Q: The target is a YlxQ family RNA-binding protein from Bacillales, or possibly one domain of it: MKVGREKWISLLGLAARARELVSGEELVINDIRRKNVYLVLISADASAATAKKIQDKCQHYDIPYKVGADRFVLGSAIGKAERVVIGVKSKGFAGKISDLMDQ

The starting binder is a nanobody, numbered sequentially along its chain: QVQLQESGGGLVQPGGSLRLSCAASGSISSSDLWGWYRQAPGKQREPVAISFSESDTIYAEPVKGRFTISRDNAQNKVYLQMNSLKPEDTAVYYCWLWDDDLDRESWGQGTQVTVSS

Backbone model:
């Protein structure tokens, strides 16, 4: 089934082209601390240590997170080789991506 | 597939204003995204404004406070009001739509905006 999963990945690509994303562990953590992101995406194949670190930061600063795809799918969607952690800086994109992922 | 047609471009002096219009043919959902992109000579196409709803919009930093996107869902139109225009706003402006149901973009043909100093 391609509906839903493809849509949120496509929407992630749109957010990248709109310059509404931040990616990479350190940069995303910085924007979590500033509350400058509305959703954090973590690849399903992230190491346990990385996943826990990001999730703990999200919980501390009350930022929602979702786990999905793998690092290569996330990277490719935003024009990178691979990415484990992505922050969404737009409330509109964050809401639509989150809703599509919950389907 | 939705067809988009821009209008309202032209030549304007710095500090002036223009209002761009974009008409969509076909069925448009309230869940669709509308936007405007622009491409200046020798540069890549870049986002200007994206509307998620009548009240949920984002703007590129160089245009914040000067440009306003708005929707007319009844007439299947989107507008870009451009105030306090600067020479660096000179570009071809493209209407853009994301069809939420079909996971697909549509682009207009573009309208030239020239701000001459």
């Amino acid at each position: 089934m391609k509906v839903g999963r493809e849509k949120w990945i496509s929407l992630l690509g749109l957010a990248a082209r709109a310059r509404e994303l931040v990616s990479g562990e350190e940069l995303v953590i910085n924007d979590i601390r500033r509350k400058n992101v509305y959703l954090v995406l973590i690849s399903a194949d992230a190491s346990a240590a990385t996943a826990k670190k990001i999730q703990d930061k999200c919980q501390h600063y009350d930022i929602p997170y979702k786990v999905g795809a793998d690092r290569f799918v996330l990277g490719s969607a935003i024009g990178k080789a691979e990415r484990v952690v992505i922050g969404v800086k737009s409330k509109g994109f964050a809401g639509k991506i989150s809703d599509l992922m919950d389907q | 597939q939705v067809q988009l047609q821009e209008s309202g471009g032209g030549l304007v002096q710095p500090g002036g204003s223009l209002r761009l219009s974009c008409a969509a043919s076909g069925s448009i959902s309230s869940s669709d995204l509308w936007g405007w992109y622009r491409q200046a000579p020798g540069k890549q196409r870049e986002p200007v404004a994206i509307s998620f709803s009548e009240s949920d919009t984002i703007y590129a930093e160089p245009v914040k406070g000067r440009f306003t996107i708005s929707r007319d869902n009844a007439q299947n139109k989107v507008y870009l009001q451009m105030n306090s225009l600067k020479p660096e706003d000179t570009a071809v402006y493209y209407c853009w739509l994301w069809d939420d149901d079909l996971d697909r973009e549509s682009w207009g043909q573009g309208t030239q905006v020239t701000v001459s100093s």

How does it sit?

A: There are no binding measurements here; every structure and outcome comes from computation. The binder's CDR3 lies along a target helix, with W96, W98 and E105 against target L14, and D100 and D103 at target K7. L33 in CDR1 and I50, F52 and I58 in CDR2 cover the helix carrying target F93 and K96. The binder's framework reaches target A18 and R19.

Q: Do the binder swaps S31G, L33F and W98R help or harm?

A: They harm predicted binding greatly, and no reliable pose emerges. S31 hydrogen-bonds through its backbone to target K96, L33 rests against that lysine, and W98 covers target S10, L11 and L14. A charged arginine plausibly suits those leucines poorly, though the swaps cannot be judged separately.

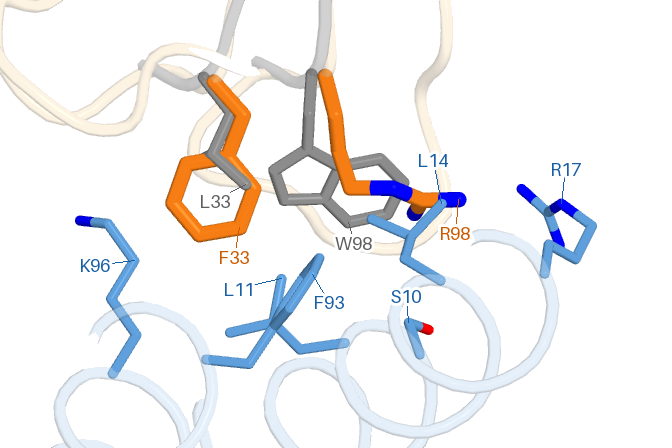
W98R and L33F, overlaid on the starting pose near target L11, L14 and K96, with old side chains gray, new ones orange and target residues blue. The close-ups each come from a single predicted structure, whose polar contacts are dashed; some don't hold up in repeat predictions, and the text doesn't count them.

Q: Does the candidate with I58K, D100I and E105L hold on more tightly?

A: Seemingly yes, by prediction, and it becomes the current lead. In CDR2, K58 trades contact with target F93 for a salt bridge to target E20, a likely benefit. I100 keeps the backbone bond to target K7. L105 loses the salt bridge to target R17 but offers target L14 a hydrophobic partner. At target R19, a backbone hydrogen bond from framework R45 replaces E46's salt bridge.

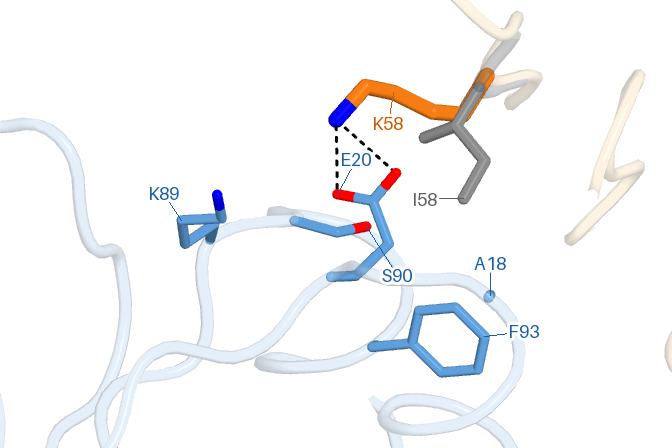
I58K beside target E20, K89 and F93.

Q: Are F52L, K58R, W96V and L105K favourable or unfavourable?

A: Strongly unfavourable in the prediction, with no dependable pose. The lead's F52 lies on target G92 and F93, while W96 and L105 share target L14. Removing both aromatics and putting a charge beside that leucine probably weakens both hydrophobic patches.

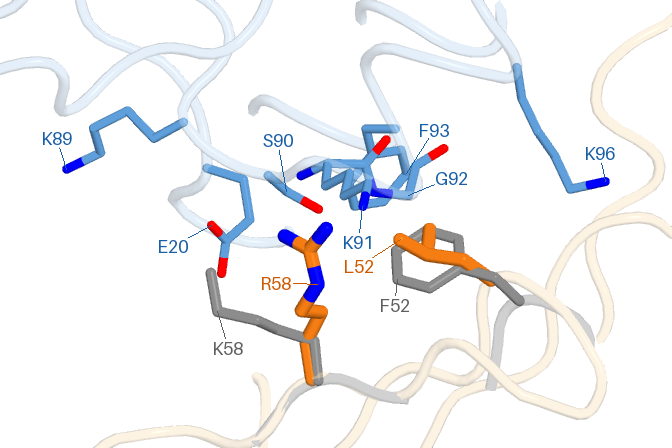
K58R and F52L, overlaid on the lead's pose near target E20, G92 and F93.

Q: Would L33W, W98Y and I100P improve, impair or maintain binding?

A: They likely impair it severely; the modelled placement is uncertain. Tryptophan adds bulk beside target K96, and tyrosine brings a hydroxyl toward target L11 and L14. Proline constrains the backbone where I100 bonds to target K7. Any could be responsible.

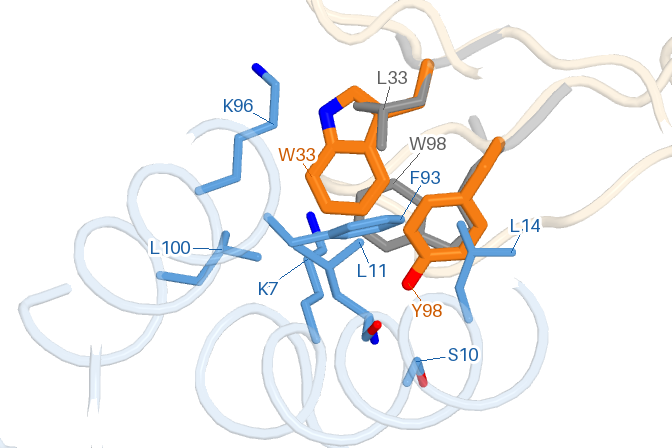
L33W and W98Y, overlaid on the lead's pose near target L11, L14 and K96.

Q: How does F52R with I100E and D103G compare with the current lead?

A: It probably underperforms by far, and no trustworthy complex is predicted. Arginine replaces the ring on target G92 and F93, I100 becomes acidic, and glycine removes the side chain with which D103 touches target K7 and hydrogen-bonds to target S10.

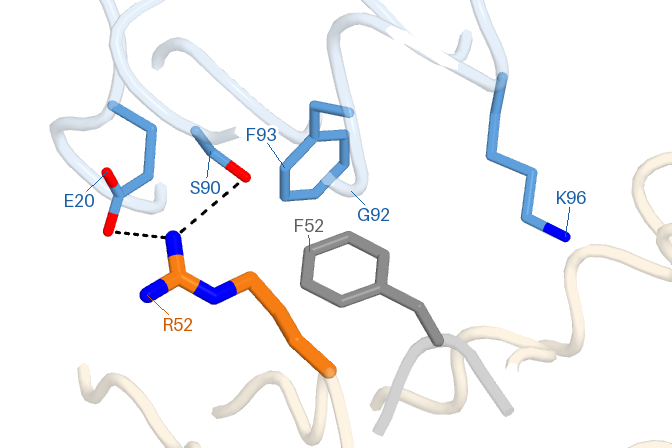
F52R near target G92, F93 and K96.

Q: Do F52Y, D56N, I100L and D101N help or harm?

A: They do great predicted harm, leaving the pose unresolved. D56 only grazes target G92, and D101 target K7, so the old contacts hardly explain it. Losing two negative charges against a basic surface might matter, as might the hydroxyl added at binder position 52.

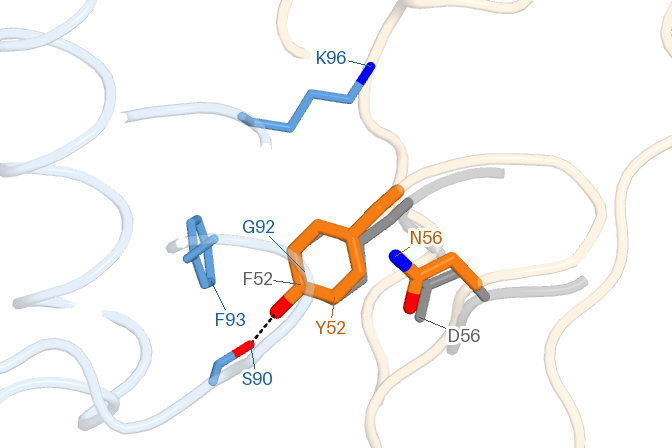
F52Y and D56N near target S90, G92 and F93.

Q: Is the grip tighter with L33F, K58F, I100V and L105Y?

A: Seemingly not; the predicted grip loosens. F33 adds contact with target L11, and F58 reaches target F93 but cannot form the salt bridge to target E20. V100 loses the backbone bond to target K7, and Y105 only brushes target L14. Binder W98 leaves that leucine too, and R45's bond to target R19 disappears. The added aromatic contacts apparently cannot repay these losses.

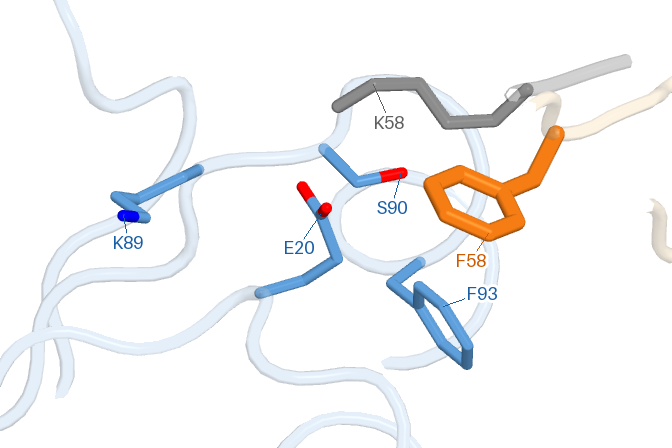
K58F beside target E20 and F93.

Q: Are I50V, I100L and L105S favourable?

A: They are predicted to be very unfavourable, without a credible pose. Valine shortens the side chain touching target F93, and serine withdraws hydrophobic cover from target L14. Thinner packing on both helices may be the cause, although I100L could contribute.

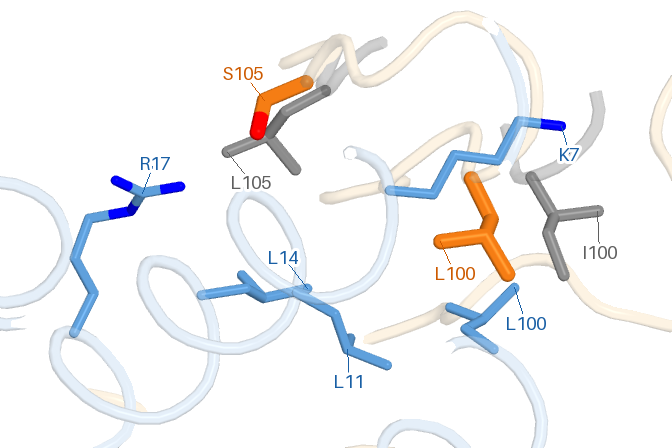
I100L and L105S, overlaid on the lead's pose near target K7, L14 and R17.

Q: What would S31D, L33V, F52L and D103S do to binding?

A: Likely impair it greatly, according to the prediction. Yet D31 gains a backbone bond to target K96, V33 adds target L14, and L52 still meets target G92 and F93. S103 loses the hydrogen bond to target S10, and binder R45 loses its bond to target R19. Those bonds, or the flat ring of F52, may matter more than the added contacts.

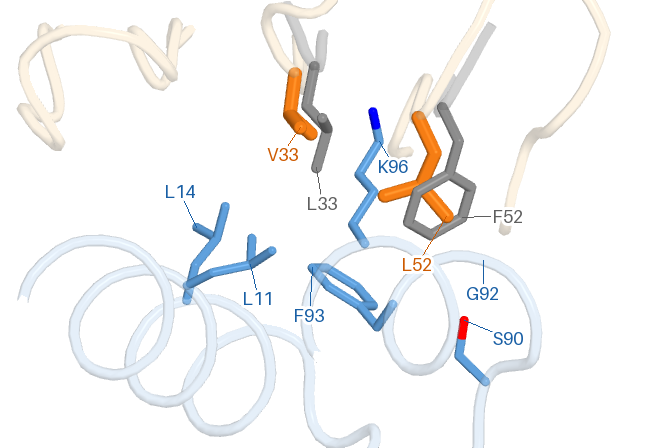
F52L and L33V near target L14, F93 and K96.

Q: How does the candidate with L33N, K58L, I100V and L105I compare?

A: It probably falls far short of the current lead, with no convincing modelled pose. Leucine cannot pair with target E20's charge, and asparagine offers less nonpolar surface to target K96. The other swaps alter side-chain shape near target K7 and L14.

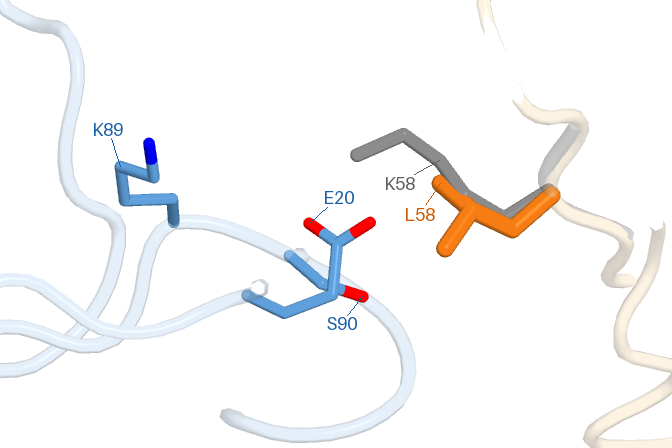
K58L, overlaid on the lead's pose near target E20 and K89.

Q: Do F52L, K58Y and D103F help or harm?

A: They harm predicted binding badly, and the placement becomes unreliable. The binder gives up its ring on target F93, its positive charge at target E20 and its side-chain hydrogen bond to target S10. Aromatics seem poor substitutes at those polar sites.

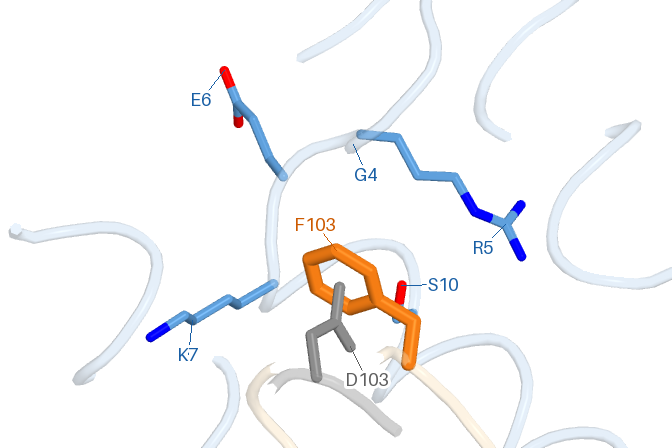
D103F near target K7 and S10.

Q: Does the binder hold more tightly with L33E, W98E and D103A?

A: Seemingly not; its computed grip is much looser, with no settled pose. Glutamate might appear to suit target K96, but L33 supplies nonpolar packing there. E98 would set a charge against target L11 and L14, which is probably costly, and alanine cannot replace D103's bond to target S10.

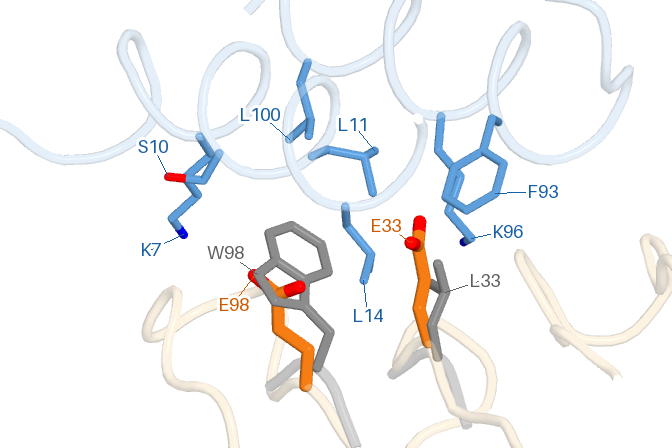
W98E and L33E, overlaid on the lead's pose near target L11, L14 and K96.

Q: Are S31D, W98F, D101E and L102A favourable or unfavourable?

A: Favourable in the prediction, and all carry into the new lead. D31 makes a backbone bond to target K96. F98 keeps a nonpolar ring on target L11 and L14 and also touches target S10. The longer E101 forms a salt bridge and a backbone bond with target K7, while I100 loses its bond there and meets target K96. Binder position 102 has no lasting contact either way. Better reach and fit may share the credit.

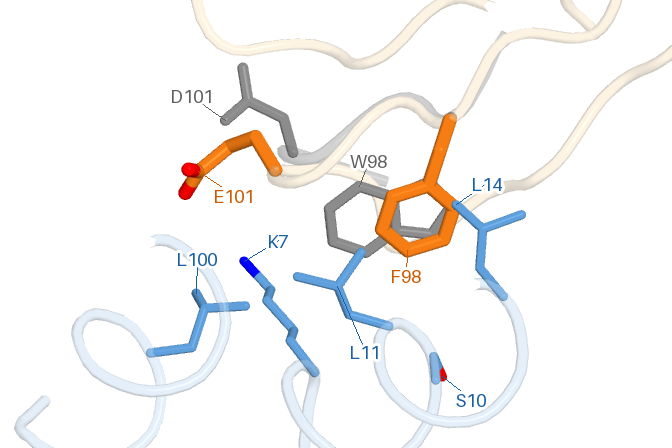
W98F and D101E near target K7, S10, L11 and L14.

Q: Would D31N, K58R, E101L and L105R improve, impair or maintain binding?

A: They likely impair it severely, and the predicted pose is doubtful. The lead's K58 pairs with target E20 and bonds to the backbone of target K89, which arginine may not reproduce. L101 cannot form a salt bridge with target K7, and R105 puts a charge by target L14. Together the swaps make the binder more positive against a basic surface.

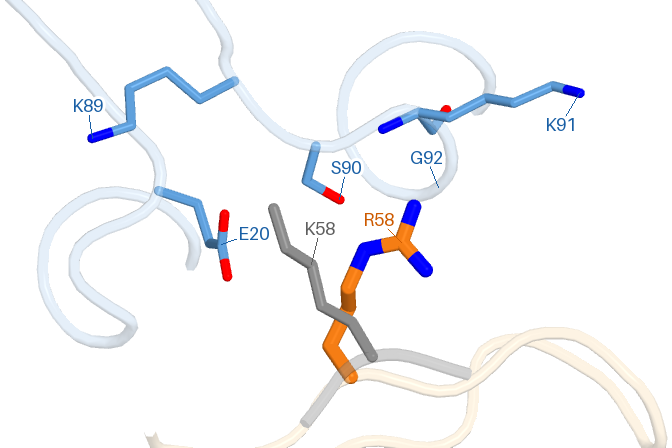
K58R near target E20 and K89.

Q: How does the candidate with L33I, W34L and D99S compare?

A: It probably outperforms the current lead, so on that prediction it takes over. I33 touches target F93 and K96 just as L33 does, and binder positions 34 and 99 make no persistent contact before or after. Binder F52 regains target K96 and I100 its backbone bond to target K7, while E101 loses its salt bridge. The contacts give no clear explanation; the loops may settle differently.

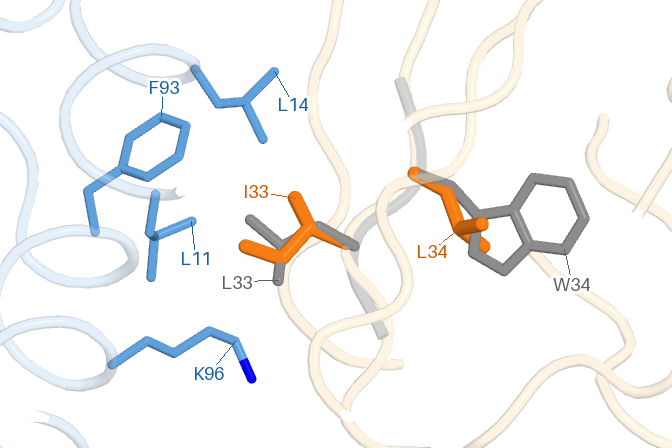
L33I and W34L near target L11, L14, F93 and K96.

Q: Do I33L, D103Y and L105Y help or harm?

A: They harm predicted binding greatly. L33 keeps the same partners, and Y105 touches target R17 as well as L14. However, Y103 loses the hydrogen bond to target S10, and binder F52 slips off target K96. The lost bond or the tyrosines' bulk may be responsible.

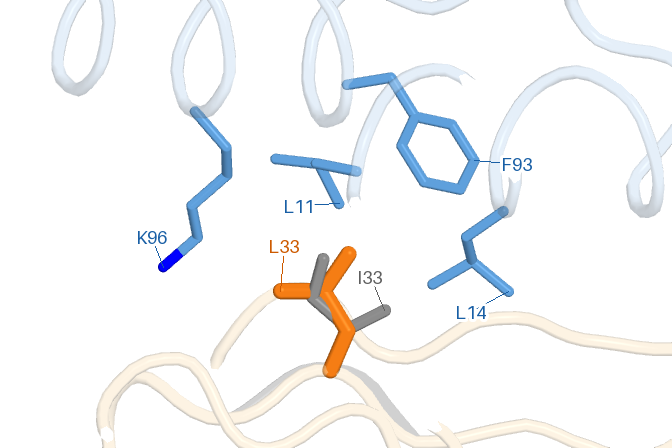
I33L near target F93 and K96.

Q: Which design comes out best overall?

A: The one carrying S31D, L33I, W34L, I58K, W98F, D99S, D100I, D101E, L102A and E105L. It is predicted to bind far better than the start, with a confidently modelled interface: QVQLQESGGGLVQPGGSLRLSCAASGSISSDDILGWYRQAPGKQREPVAISFSESDTKYAEPVKGRFTISRDNAQNKVYLQMNSLKPEDTAVYYCWLFSIEADRLSWGQGTQVTVSS

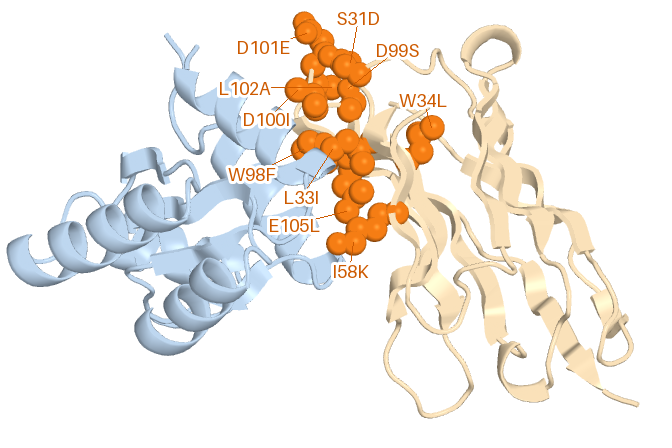
The whole final complex, with the target pale blue, the binder pale orange and side chains that differ from the start as orange spheres.

Q: What does this target want from a binder?

A: The predictions favour hydrophobic cover on both helices. Binder W96, F98 and L105 cover target L14, with F98 also on target L11. Binder I33, I50 and F52 gather around target F93, and I100 rests on target K96 and L100.

Around that core, they favour specific polar partners: binder K58 for target E20 and K89, and the short, acidic D103 for target K7 and S10. Backbone hydrogen bonds link binder D31 to target K96, R45 to target R19, and I100 and E101 to target K7.

They disfavour charged residues at binder positions 33 and 98, tyrosine or a basic residue at 105, and every tested replacement of F52, K58 or D103. Since the swaps always come in groups, each of these preferences is an inference.